# Varying a minibinder against dihydroneopterin aldolase

The target is dihydroneopterin aldolase from Gallionellaceae.

Target sequence: MPHVQRHEGIKLFAIIGVYEWEREAVRPLVFDVQLASERPLDLDRVEVAGRLSDWLIPCRYRLLEAQAEYLAQCMFRHWACSRVVLGIEKPGALGELARVGIRIARTR

Starting binder: LKEKVEKLIKRVIKVDREVLKENPKLKMRLLYFKDKLIRFDGEKLFGNYILIQIIDEDGNVLFEHTIFFEKYHPEIEELAKEYKKLIQ

All structures and binding effects here are model predictions, and experiments might show something different.

## 1. What does E43R do in the binder's second strand?

Predicted affinity falls, so the starting design remains the incumbent, the best so far. Binder E43 forms a salt bridge with target R99, whereas arginine puts a second positive charge there, probably causing repulsion. The bridge from binder E64 to target R103 also disappears.

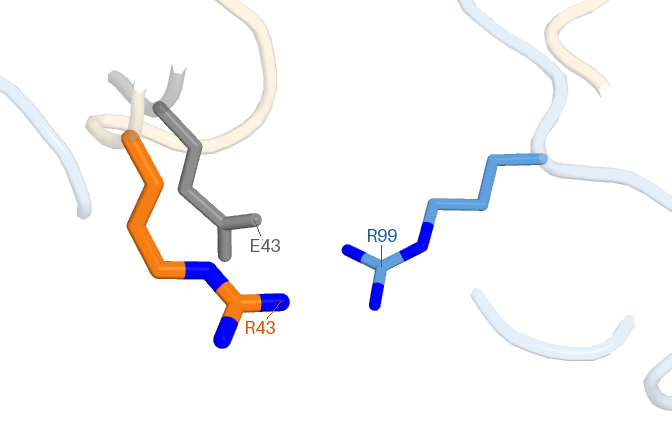
E43R beside target R99, with the old side chain gray, the new one orange and target residues blue. Only one of the repeated predictions is pictured each time, with dashes for its possible hydrogen bonds; only those that persist from model to model count as bonds in the text.

## 2. How does F40L fare in the first strand?

The calculation disfavors it. Binder F40 lies against target E89, R99, V100 and G101, while leucine reaches only R99. The broad aromatic ring seems to cover a surface that a smaller hydrophobic side chain cannot.

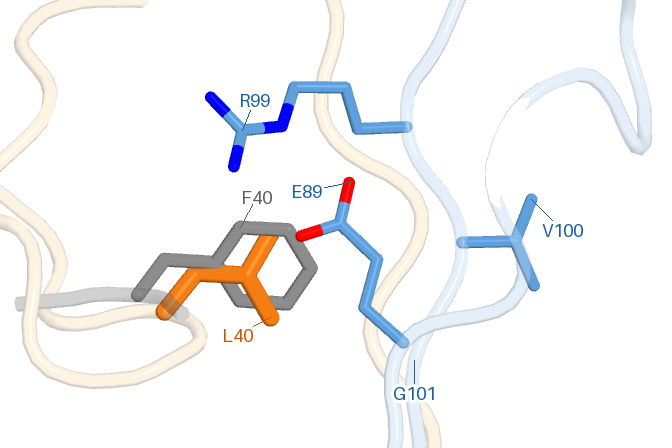
F40L with target E89, R99, V100 and G101.

## 3. What about F40N at the same position?

This variant is predicted to bind far more weakly than the incumbent. Short, polar asparagine keeps no steady contact, again suggesting a need for a large nonpolar group.

Nearby, binder R39 loses its salt bridge to target E8, and binder D41 no longer rests against target V30 and E89. Binder G42 gains a backbone hydrogen bond to target D32, but binder E43 approaches the similarly charged target E89.

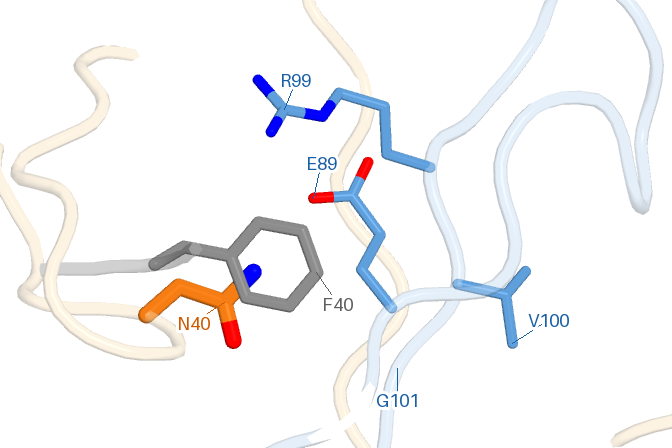
F40N with target E89, R99, V100 and G101.

## 4. What follows from E64Y in the third strand?

The modelled interface deteriorates sharply. Binder E64 holds target R103 through both a backbone hydrogen bond and a salt bridge. Tyrosine lacks the charge for that bridge, a possible cause, but the variant cannot be placed reliably, so its contacts are unknown.

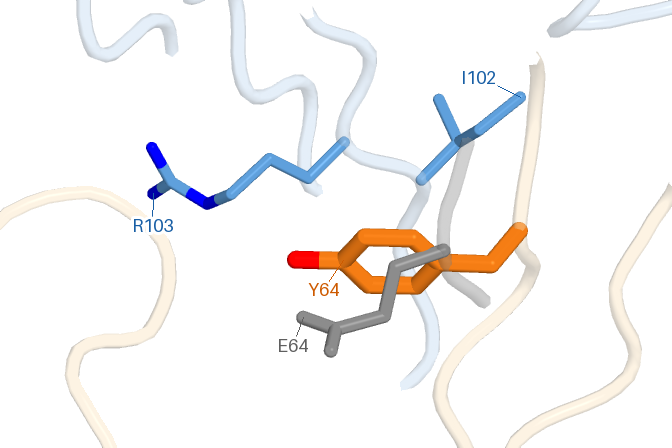
E64Y with target I102 and R103.

## 5. How does E64F compare with the incumbent?

It is strongly disfavored by the calculation. Phenylalanine also cannot form a salt bridge with target R103, and the binding geometry is again uncertain. Lost charge, added aromatic bulk or both could be responsible.

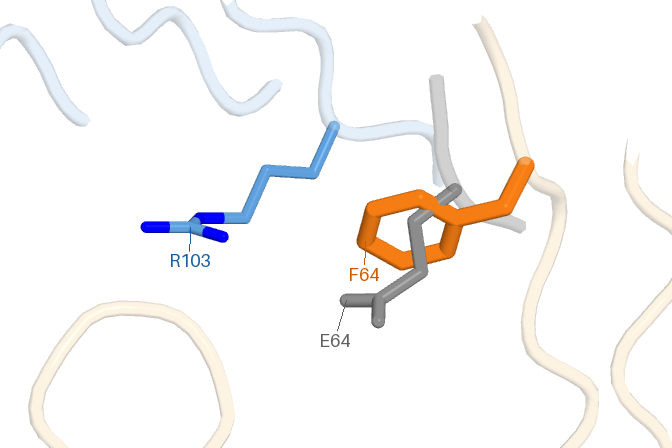
E64F with target R103.

## 6. What happens with L45R in the second strand?

Predicted affinity falls steeply. Binder L45 rests against target R99. Arginine keeps that contact but brings a like charge, and binder E43 loses its salt bridge to the same residue. As with E43R, positive charge appears poorly suited to this patch.

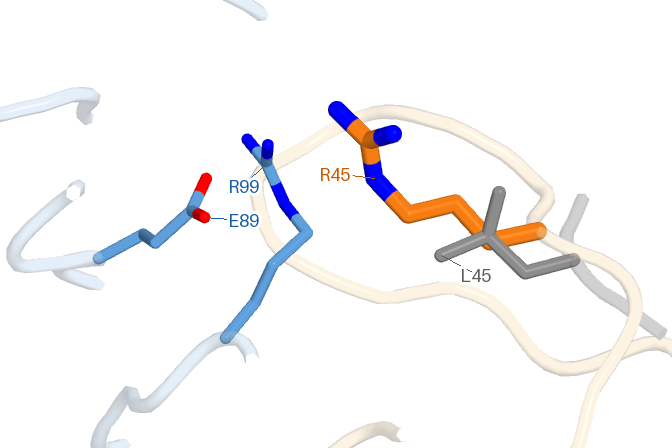
L45R with target E89 and R99.

## 7. What does L8H do in the first helix?

The variant is predicted to bind more tightly and becomes the incumbent. Leucine touches target V100, while histidine touches both V100 and L94. Binder I67 also gains contact with target V100, and binder D41 trades its salt bridge with target R99 for a hydrogen bond to the backbone of target E89. The flat ring may fit better, though the surrounding shifts could also contribute.

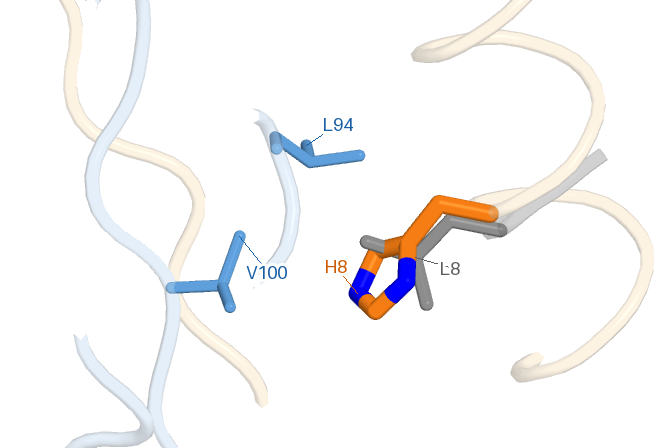
L8H with target L94 and V100.

## 8. How does D41G fare in the loop after the first strand?

The modelled interface improves, and D41G joins L8H in the incumbent. Aspartate hydrogen-bonds to the backbone of target E89 but sits near that residue's negative charge. Glycine instead makes a backbone hydrogen bond to target D32, and binder R39 is no longer close to the positive target R6. Reduced repulsion and a more adaptable backbone are plausible reasons.

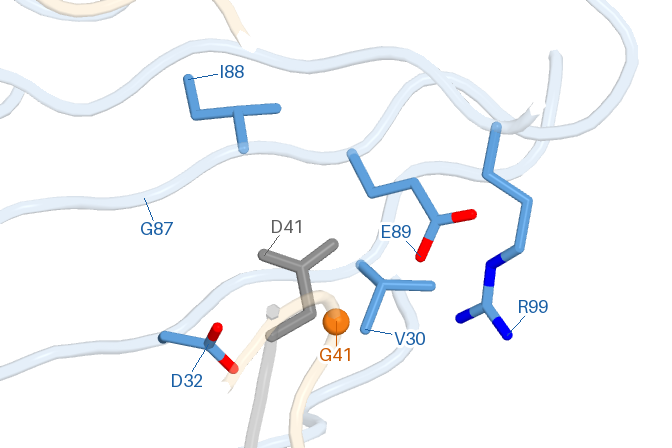
D41G with target V30, D32, G87, I88, E89 and R99.

## 9. What about G42D, next along the loop?

This substitution is computed to be unfavorable and is dropped. Aspartate touches target E8 and binder G41 gains a backbone hydrogen bond to target R6, but both loop positions lose their backbone bonds to target D32. Glycine may permit the loop shape that those bonds require.

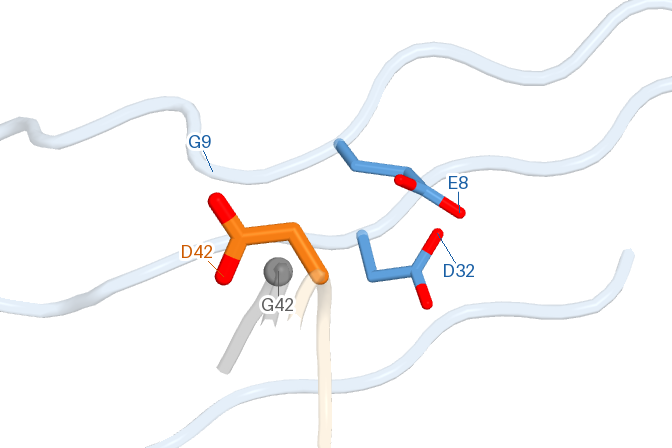
G42D with target E8, G9 and D32.

## 10. What follows from K4L in the first helix?

Predicted affinity is essentially unchanged, and the incumbent stays. Lysine only grazes target L94, and leucine only grazes target L94 and L97, probably too lightly for added hydrophobicity to matter.

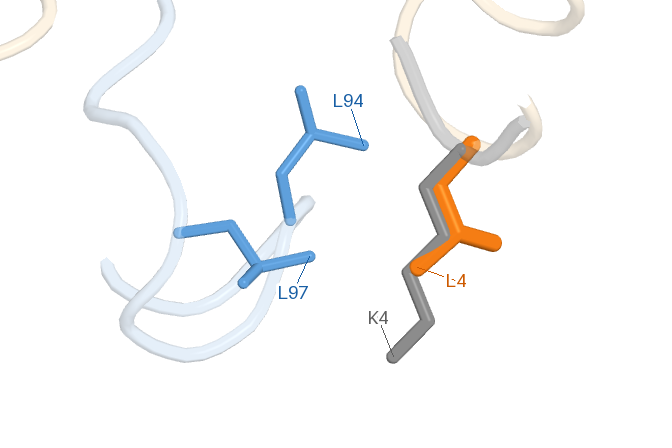
K4L with target L94 and L97.

## 11. How does V15N fare farther along that helix?

The calculation shows no clear preference, so valine is kept. It sits against target L63 and E65, which asparagine scarcely reaches. These contacts apparently contribute little.

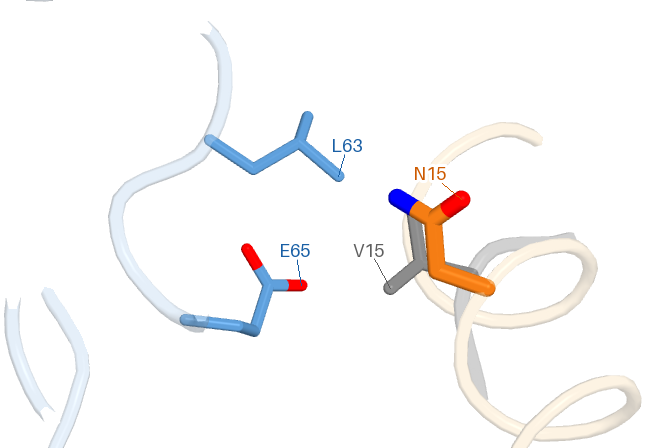
V15N with target L63 and E65.

## 12. What does R39H do in the first strand?

The variant is predicted to bind about as tightly as the incumbent, which stands. Arginine's salt bridge with target E8 gives way to a faint contact with target R103. The contacts do not explain why losing the bridge costs so little.

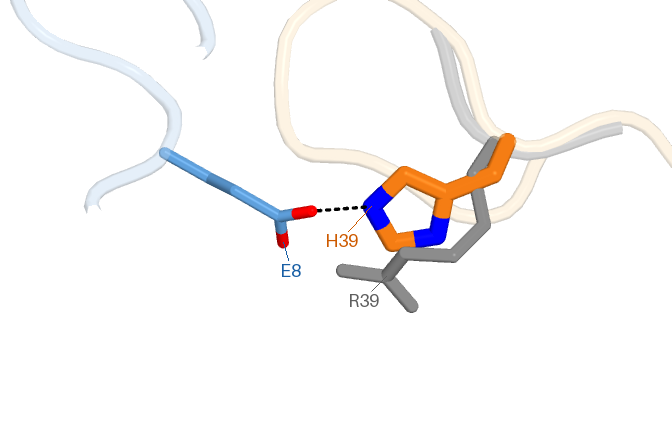
R39H with target E8.

## 13. What happens with F69M in the third strand?

The modelled interface holds steady, and phenylalanine stays. Both side chains lie against target A98, suggesting that this nonpolar contact does not require a ring.

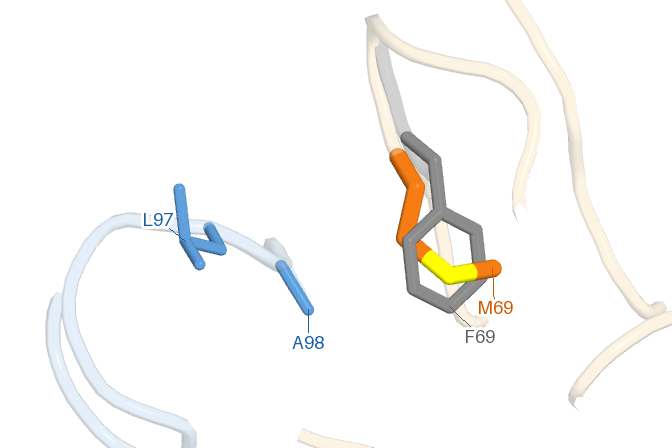
F69M with target L97 and A98.

## 14. How does F63T fare in the same strand?

Predicted affinity rises, and the incumbent becomes L8H/D41G/F63T. Phenylalanine contacts target E65, I104 and R106. Threonine leaves E65, keeps I104, adds I102 and hydrogen-bonds to R106. Its smaller, beta-branched side chain generally suits strands and may fit more comfortably beside the target's isoleucines.

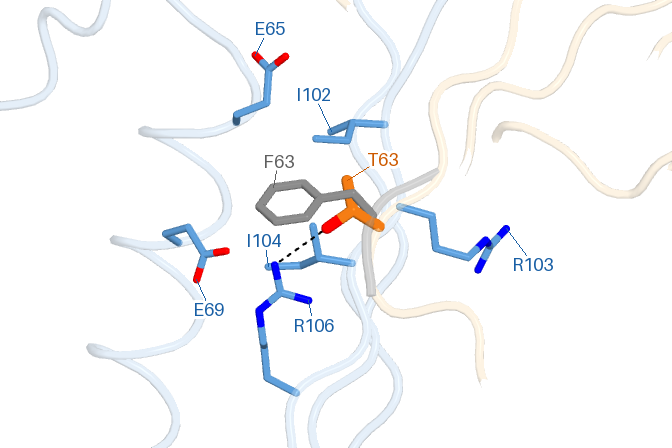
F63T with target E65, E69, I102, R103, I104 and R106.

## 15. What does L1T do at the binder's N terminus?

It is computed to be roughly neutral and is not carried forward. Leucine leans on target L97, while threonine merely brushes it, so this terminal contact seems dispensable.

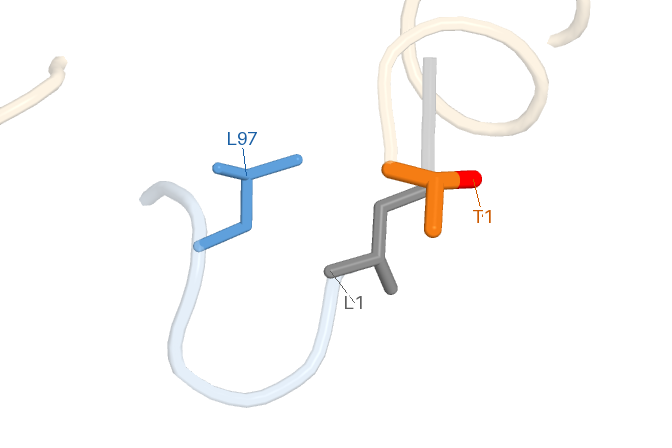
L1T with target L97.

## 16. What follows from T63M in the third strand?

Predicted affinity stays about level, and threonine remains. Methionine gives up the hydrogen bond to target R106 while touching target E65, I102 and I104. That bond therefore seems replaceable. Contact with target I102, which threonine and methionine share and phenylalanine lacks, may matter more.

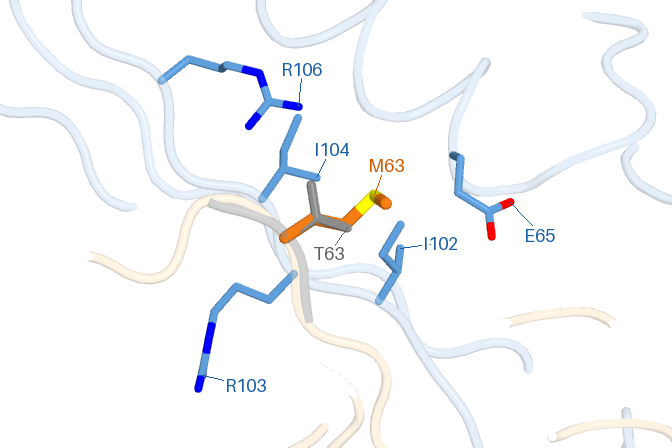
T63M with target E65, I102, R103, I104 and R106.

## The resulting design

The best design overall is L8H/D41G/F63T. It is predicted to bind far more tightly than the start, and its interface is modelled with confidence.

Final sequence: LKEKVEKHIKRVIKVDREVLKENPKLKMRLLYFKDKLIRFGGEKLFGNYILIQIIDEDGNVLTEHTIFFEKYHPEIEELAKEYKKLIQ

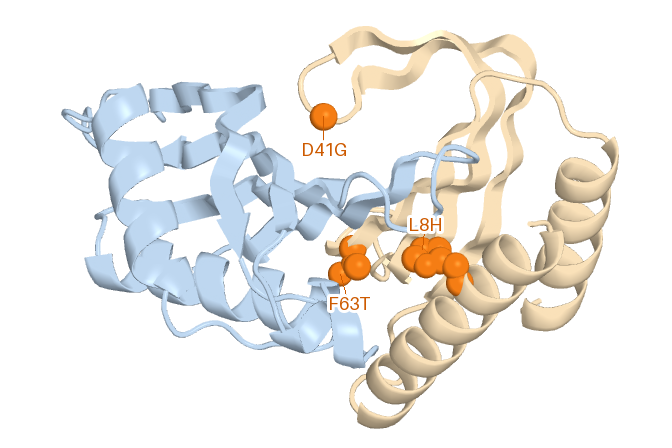
The final complex, with the target pale blue, the binder pale orange and side chains that differ from the start as orange spheres.

## What this target wants from a binder

The predictions favor a binder strand paired with the target's backbone: binder L62, E64, T66 and F68 hydrogen-bond to target A105, R103, G101 and R99, respectively. Along that strand, they prefer glutamate to aromatic residues at 64, and threonine or methionine to phenylalanine at 63.

Elsewhere on the binder, they favor a broad aromatic ring at 40, an acidic residue at 43 facing target R99, glycines at 41 and 42 near target D32, and histidine at 8 against target L94 and V100. Binder positions 1, 4, 15, 39 and 69 each tolerate the one alternative tried.

The changes to avoid, according to the calculation, are positive charge at binder positions 43 or 45, a smaller or polar side chain at 40, aspartate at 42 and an aromatic ring at 64.